The target was an Activator of Hsp90 ATPase homologue 1/2-like C-terminal domain-containing protein from Bacillales.

Target sequence: MNFDQRSVFIDADLDTVWKALTIDGSFSTWYAPGSEWTIPRLEAGEKAVFTLMPNEHNQLEEGEHVEMIFTIEEVIPNSRFSYSSDMDGLKFVFDLSPEEDGTRVHINMDGFELSLANLKAFAEGRELPNR

Starting antibody Fv, with VH and VL each numbered sequentially: VH: EVQLVQSGAEVKKPGASVKVSCKASGYTFTFFWMYWVRQAPGQGLEWIGEIDPEDGDTNFNEKFKSRATLTVDTSTSTAYLELSSLRSEDTAVYYCARGRRLAYWGQGTLVTVSS VL: DIQMTQSPSSLSASVGDRVTITCKASQNLIYGVAWFQQKPGKAPKGLIYSTDILESGVPSRFSGSGSGTDFTLTISSLQPEDFATYYCQQSGVLPRTFGQGTKVEIK

Computed backbone of the complex, before any changes:
């Protein structure tokens, strides 16, 4: 399956997909275009900040934003990137594995279908399907 | 083993259309975009367009966009290129190729356009 | 559109020679280039992707290098089966574009 609820096949090597997940300018581009993801240091125990800006999918007004603070849990190059919400402790786990001549990305929860489609397009060098 | 097997050579008159097939095997058909590239005699390679077998989404070289149609049949793992309003300069070998790396190519289909 | 310009357009070389083919892009290529080999009457064959990664089964005498706008394919010791036409290609942006080709002939 190219897609399922928690995973996507990407026609790109592990290193390309890893950079898409862990370089903050890259993550910001595909995850929620217009909103910024900041990772000052890519190391376990360090903080990452997601600044959600107004867009067509939320009720934020012009000039509003929401900062979400996360703690990086695991950084296993080309294999696993995980972090948890400082607010409620919810853990997000991205796992990478080789599949055919590309990479399978798996997230440990539902609700990322649109973001996974964007990740695929970004890593494959295509226009994002969900803006 | 990845294989792309194309339909046989075609001879067409100017103004006609041609439809070239590319049957894929040895991999998950929906995982990779299918690319179409042509090569006129003695010339280089020219990208025509590409199609995503997952949902039928396409991108085209602007040169061909008004005359080229790309389709897939996922039940037979087959991609199709149709080129209409043929001209003599459309005489070329037409190739399908799998994936953004273009690592696997079909054997090519010679389309000859002559009056 | 990103133009891909190869140099030289053709060259003559002997078995054992070191052969270098260059490819210049009209804009920076974040995703690098791919290199293809084509023999007369045959489909192109992938050699290198992402600038410097050899496709499976490609002999180690082939190598790629470069960044930004300047890329190079090198054959360290030319073999009889290497006489062919070589193309560079970028697929990072639309439209996908190829270099015009470099024909490597036997001297």
């Amino acid at each position: 399956m190219n897609f399922d609820q928690r995973s996507v096949f990407i026609d790109a090597d592990l290193d390309t997909v890893w950079k898409a997940l862990t370089i903050d300018g890259s993550f910001s581009t595909w995850y929620a275009p217009g909103s910024e993801w900041t990772i000052p240091r890519l190391e376990a125990g360090e903080k990452a900040v997601f600044t959600l800006m107004p867009n067509e999918h939320n009720q934020l007004e012009e000039g509003e934003h929401v900062e979400m603070i996360f703690t990086i849990e695991e950084v296993i190059p080309n294999s696993r990137f995980s972090y948890s919400s400082d607010m409620d402790g919810l853990k997000f786990v991205f796992d990478l594995s080789p599949e055919e001549d590309g990479t399978r990305v798996h997230i440990n929860m539902d609700g990322f279908e649109l973001s996974l489609a964007n990740l695929k397009a970004f890593a494959e060098g295509r226009e994002l399907p969900n803006r | 083993e990845v294989q792309l097997v194309q339909s046989g050579a075609e001879v067409k008159k100017p103004g006609a259309s041609v439809k070239v097939s590319c049957k894929a095997s040895g991999y998950t058909f929906t995982f990779f975009w299918m690319y179409w590239v042509r090569q006129a005699p003695g010339q280089g390679l020219e990208w025509i367009g590409e199609i995503d077998p997952e949902d039928g989404d396409t991108n085209f070289n602007e040169k061909f966009k008004s005359r080229a149609t790309l389709t897939v049949d996922t039940s037979t793992s087959t991609a199709y290129l149709e080129l209409s309003s043929l001209r003599s300069e459309d005489t070329a070998v037409y190739y399908c190729a799998r994936g953004r790396r273009l690592a696997y190519w079909g054997q090519g289909t010679l389309v000859t356009v002559s009056s | 559109d990103i133009q891909m310009t190869q140099s030289p357009s053709s060259l003559s070389a002997s078995v054992g020679d070191r052969v270098t083919i260059t490819c210049k892009a009209s804009q920076n290529l974040i995703y690098g280039v791919a290199w293809f080999q084509q023999k007369p009457g045959k489909a192109p064959k992938g050699l290198i992707y992402s600038t410097d990664i050899l496709e499976s089964g490609v002999p180690s005498r082939f190598s790629g290098s470069g960044s930004g706008t300047d890329f190079t394919l090198t054959i360290s010791s030319l073999q009889p089966e290497d006489f062919a036409t070589y193309y560079c290609q970028q697929s990072g942006v639309l439209p996908r574009t190829f270099g015009q080709g470099t024909k490597v002939e036997i001297k």

Every structure and binding outcome here was predicted by computer, not measured.

## Candidate 1

We begin with arginine in place of VL Gly92, a CDR-L3 residue that grazed the target's Gly125. With this swap applied, predicted binding persisted about unchanged, so the parent stayed. The arginine only brushed target Phe122 and Gly125, probably too lightly to matter.

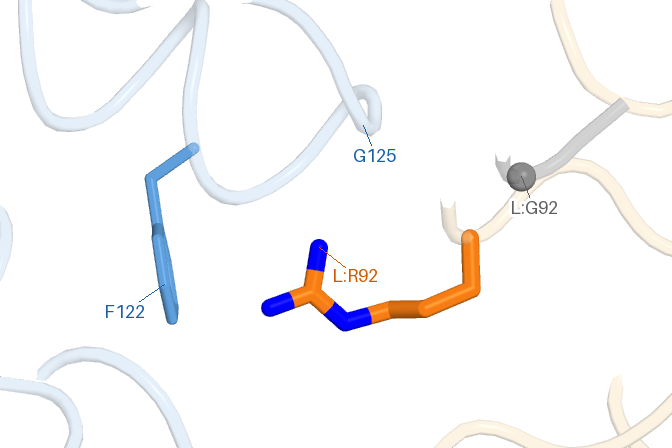
Arginine in place of VL Gly92 near target Phe122 and Gly125, with the old side chain gray, the new one orange and the target blue. In every panel, a dashed line is a polar contact in that particular model; some don't hold up in repeat predictions, and the text doesn't count them.

## Candidate 2

Next came tyrosine in place of VH Phe32, which rested against the target's Phe9 and Asp11 from CDR-H1. Basically, this pushed predicted binding upward, making it the new parent. Tyrosine kept those contacts and added packing and hydrogen bonds with target Glu100 and Asp101. That wider reach may have helped in this setting, though the contacts alone could not establish why.

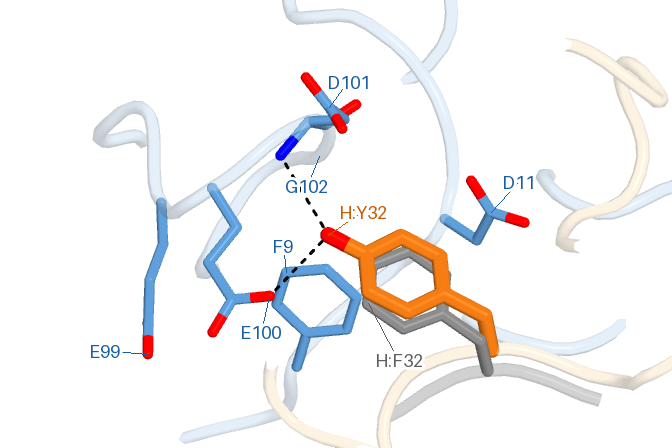
Tyrosine in place of VH Phe32, with target Phe9, Asp11, Glu100 and Asp101.

## Candidate 3

Here we had tyrosine in place of VH Glu50, the CDR-H2 residue salt-bridged to the target's Arg126. Predicted affinity was severely compromised, and the swap was dropped. Tyrosine hardly reached that arginine, and VH Tyr35 lost its hydrogen bond to it too. A bulky, neutral ring was probably a poor substitute for the complementary charge.

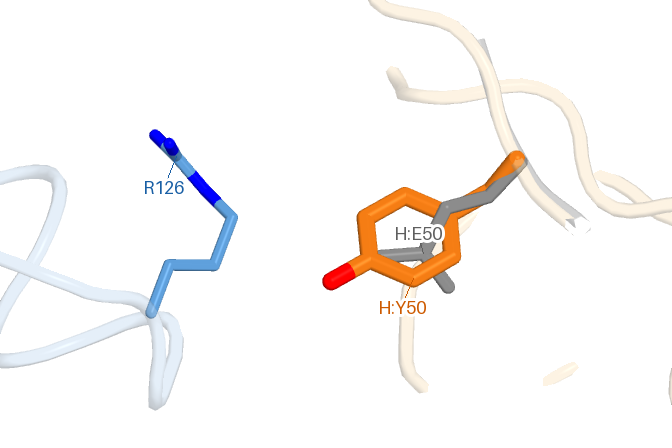
Tyrosine in place of VH Glu50, with target Arg126.

## Candidate 4

This candidate put tryptophan in place of both VH Tyr27 and VH Phe31 in CDR-H1. The tyrosine had skimmed target Glu100, while the phenylalanine lay against target Met1, Asn2, Phe9, Glu99 and Glu100.

With both applied, modelled binding weakened sharply, so neither was kept. VH Trp27 made no lasting contact, and VH Trp31 retained the old partners. However, VH Thr28 lost its hydrogen bonds to target Glu100. The larger rings may have displaced the loop, but neither could be blamed individually.

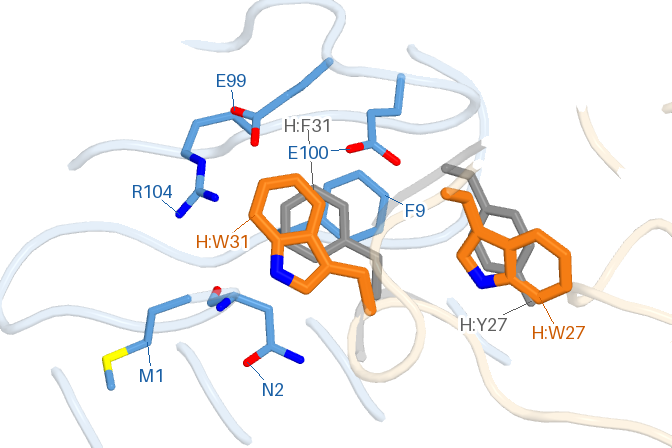
Tryptophan in place of VH Tyr27 and Phe31, with target Met1, Asn2, Phe9 and Glu100.

## Candidate 5

Then came phenylalanine in place of VL Tyr49, a framework residue hydrogen-bonded to the target's Asp13. Basically, predicted binding went nowhere, and the parent stood. Without the hydroxyl, the ring only grazed that aspartate, suggesting the bond had contributed little.

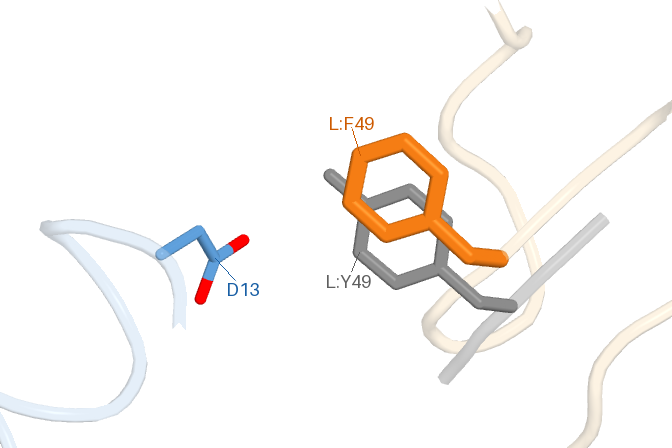
Phenylalanine in place of VL Tyr49, with target Asp13.

## Candidate 6

This one combined asparagine in place of VH Asp52 with phenylalanine in place of VL Tyr31. The CDR-H2 aspartate had no stable target contact. The CDR-L1 tyrosine touched target Gly125 and hydrogen-bonded to the backbone of target Phe122.

Predicted affinity improved, and both swaps entered the parent. VH Asn52 still made no stable contact, but VL Phe31 settled against the target's helical residues Thr16, Lys19, Ala20 and Phe122. VH Trp33 also gained hydrogen bonds to target Asp11 and Glu124. A nonpolar ring plausibly suited that patch, and removing a negative charge may have suited this acidic target. Neither swap was tested alone.

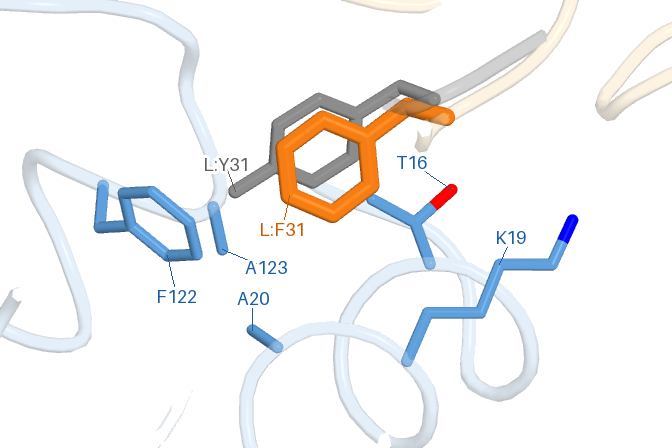
Phenylalanine in place of VL Tyr31, with the old binder overlaid on the new pose beside target Thr16, Lys19, Ala20 and Phe122.

## Candidate 7

Next was aspartate in place of VH Glu54, which touched and hydrogen-bonded to the target's Asn2 from CDR-H2. With this applied, computed binding held about level, and the parent remained. The shorter acid scarcely reached that asparagine, so the bond was apparently dispensable.

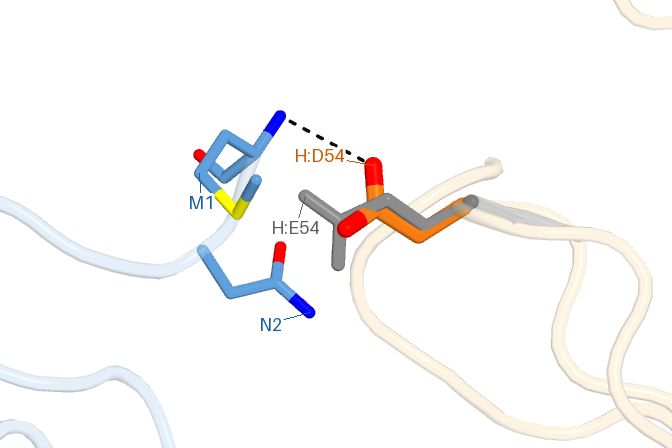
Aspartate in place of VH Glu54, with target Met1 and Asn2.

## Candidate 8

We then had aspartate in place of VH Phe31, the ring lying against target Met1, Asn2, Phe9, Glu99 and Glu100. Basically, this left predicted binding where it was, and it was not adopted. Aspartate made only glancing contact with target Asn2 and Phe9. The contacts did not explain why losing so much packing cost so little.

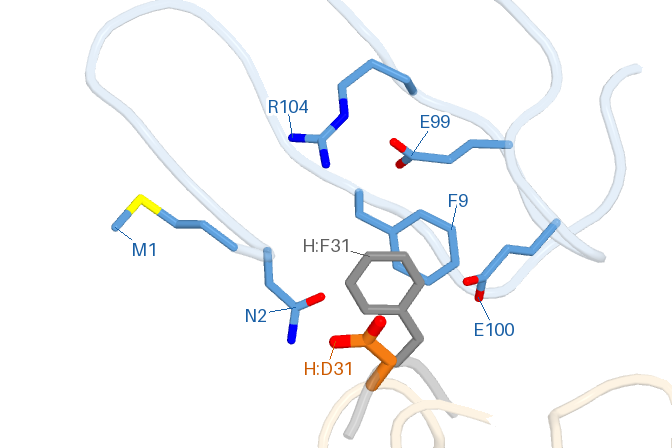
Aspartate in place of VH Phe31, with target Met1, Asn2, Phe9, Glu99 and Glu100.

## Candidate 9

Here it was threonine in place of VH Tyr32, which contacted target Phe9, Asp11, Glu100 and Asp101 and hydrogen-bonded to the last two. Predicted affinity was essentially unaltered, so tyrosine stayed. Threonine touched only target Asp11, suggesting that this parent did not depend on the ring or its bonds.

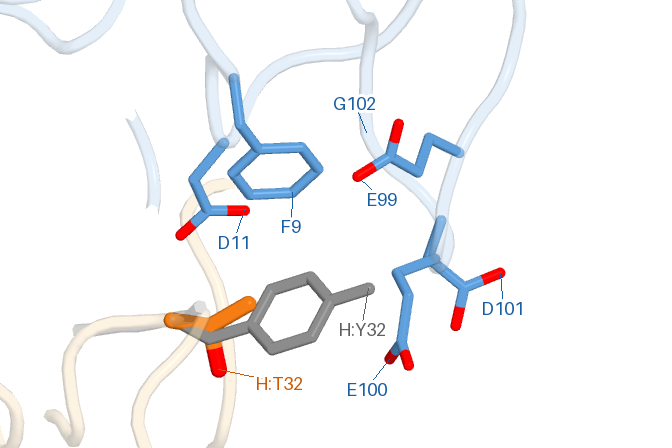
Threonine in place of VH Tyr32, with target Phe9, Asp11, Glu100 and Asp101.

## Candidate 10

At the same site came tryptophan in place of VH Tyr32, with its reach from target Phe9 and Asp11 to Glu100 and Asp101. With this applied, modelled binding weakened, and the swap was discarded. Tryptophan kept the packing and added target Gly102, but lacked tyrosine's hydrogen bonds. Neighbouring VH Trp33 also lost its hydrogen bonds. Threonine had been tolerated despite those same losses, so excess bulk seemed the likelier cause.

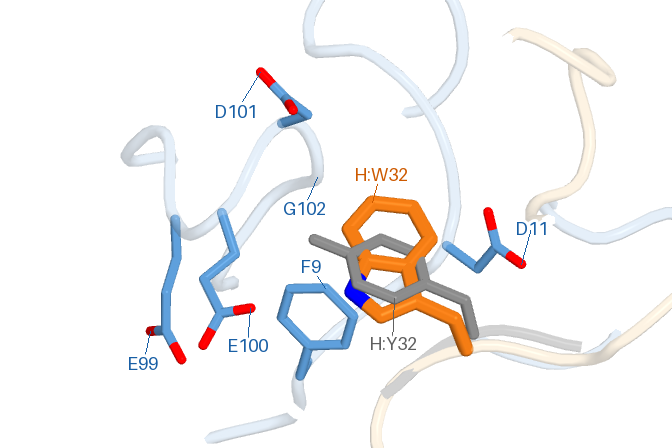
Tryptophan in place of VH Tyr32, with target Phe9, Asp11, Glu100, Asp101 and Gly102.

## Candidate 11

Next we had histidine in place of VL Tyr49, which in this parent leaned on the target's Asp13. Basically, this pushed predicted binding downward, so the parent was retained. Histidine still touched that aspartate, but VH Trp33 lost its hydrogen bonds and VH Arg100 its packing against target Asp11. Since phenylalanine had been tolerated, the smaller, more polar ring may have supported the interface less well.

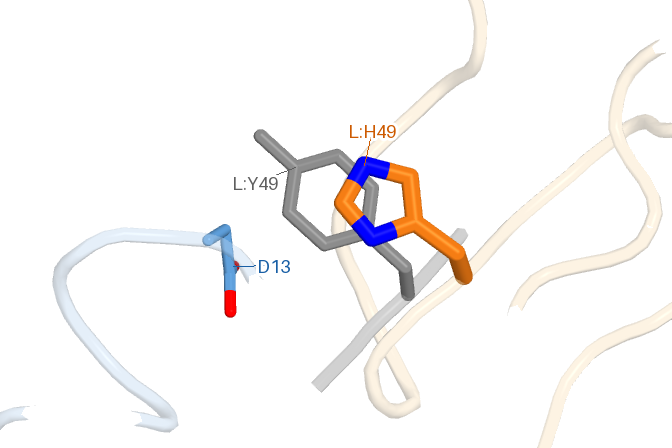
Histidine in place of VL Tyr49, with target Asp13.

## Candidate 12

Then came leucine in place of VH Glu54, the hydrogen-bonding partner of target Asn2. Predicted affinity was about the same, and glutamate stayed. Leucine touched the asparagine without bonding to it, suggesting that neither charge nor hydrogen bonding mattered much here.

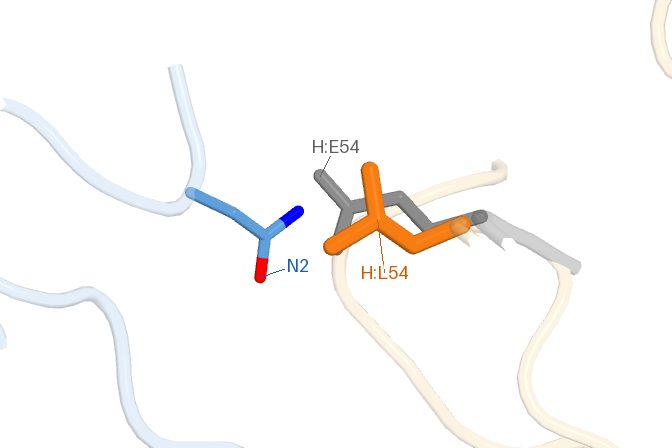
Leucine in place of VH Glu54, with target Asn2.

## Candidate 13

This candidate put phenylalanine in place of VH Tyr32, whose ring met target Phe9 and Asp11 and whose hydrogen bonds went to target Glu100 and Asp101. With this applied, predicted binding strengthened, giving a new parent.

Phenylalanine kept all that packing without the bonds, reversing the swap in candidate 2. The ring now reached target Glu100 and Asp101, as it had not at the start. Perhaps the swaps in candidate 6 had changed its seating enough to make the hydroxyl unhelpful.

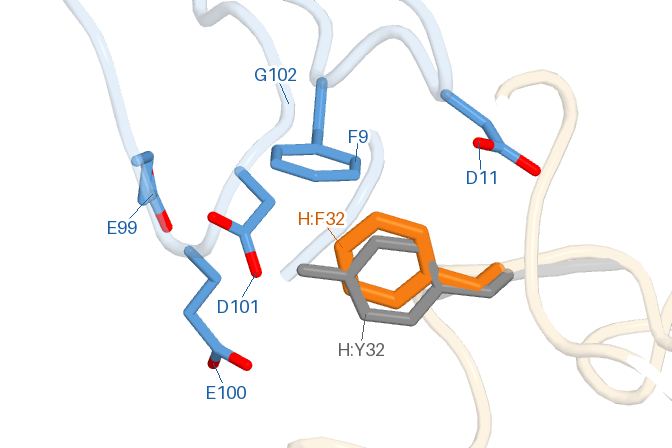
Phenylalanine in place of VH Tyr32, with target Phe9, Asp11, Glu100 and Asp101.

## Candidate 14

Here we had asparagine in place of VH Phe32 and tryptophan in place of VL Phe31. The VH ring had contacted target Phe9, Asp11, Glu100 and Asp101, and the VL ring target Thr16, Lys19, Ala20 and Phe122.

Basically, the pair pushed predicted binding far downward, and both were rejected. VH Asn32 only brushed the target, while VL Trp31 touched target Phe122 and Gly125 but left the other helix. Lost packing on both sides was a plausible cause, though the swaps' effects could not be separated.

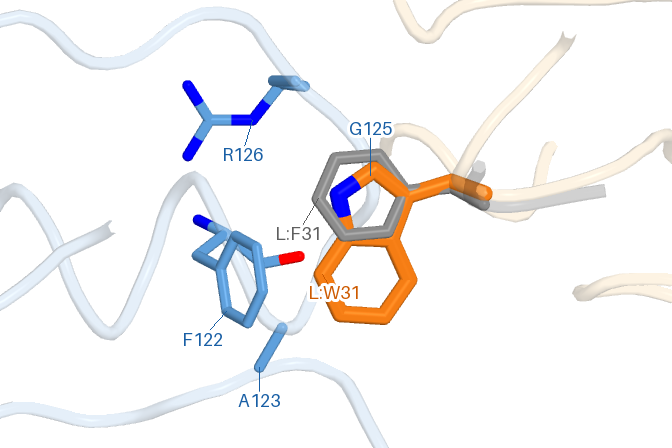
Tryptophan in place of VL Phe31, with the old binder overlaid on the new pose beside target Phe122 and Gly125.

## What the target wanted

Candidate 13 was the best overall, with a confidently modelled interface and far better predicted binding than the start. It differed from the start only by VH Asn52 and VL Phe31.

Final sequence: VH: EVQLVQSGAEVKKPGASVKVSCKASGYTFTFFWMYWVRQAPGQGLEWIGEINPEDGDTNFNEKFKSRATLTVDTSTSTAYLELSSLRSEDTAVYYCARGRRLAYWGQGTLVTVSS VL: DIQMTQSPSSLSASVGDRVTITCKASQNLIFGVAWFQQKPGKAPKGLIYSTDILESGVPSRFSGSGSGTDFTLTISSLQPEDFATYYCQQSGVLPRTFGQGTKVEIK

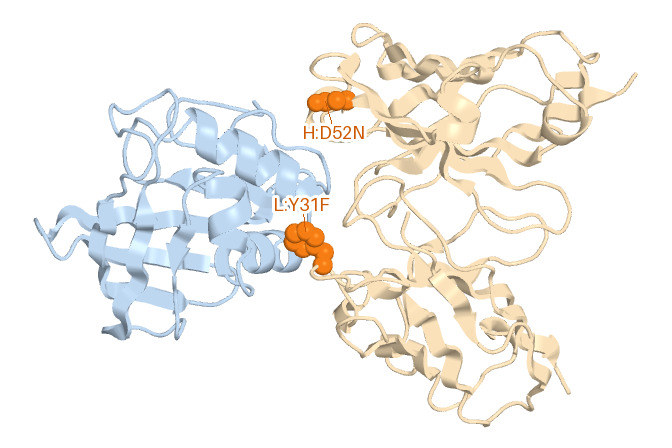
The final complex, with the target pale blue, the binder pale orange and the side chains that differ from the start as orange spheres.

The predictions favored an acid at VH position 50, facing target Arg126 alongside VH Tyr35 and Trp33. They favored phenylalanine at VL position 31 against the target's helices, at least when paired with VH Asn52. In that background, phenylalanine also did best at VH position 32, beside target Phe9 and Asp11. VH Arg98 and Arg100 met the target's acidic residues, but were never varied.

VH positions 31 and 54 and VL position 92 tolerated the single swaps tried, and VL position 49 accepted tyrosine or phenylalanine. The predictions argued against tyrosine at VH position 50, histidine at VL position 49, and larger rings in CDR-H1 or CDR-L1, where every candidate that introduced tryptophan fared worse.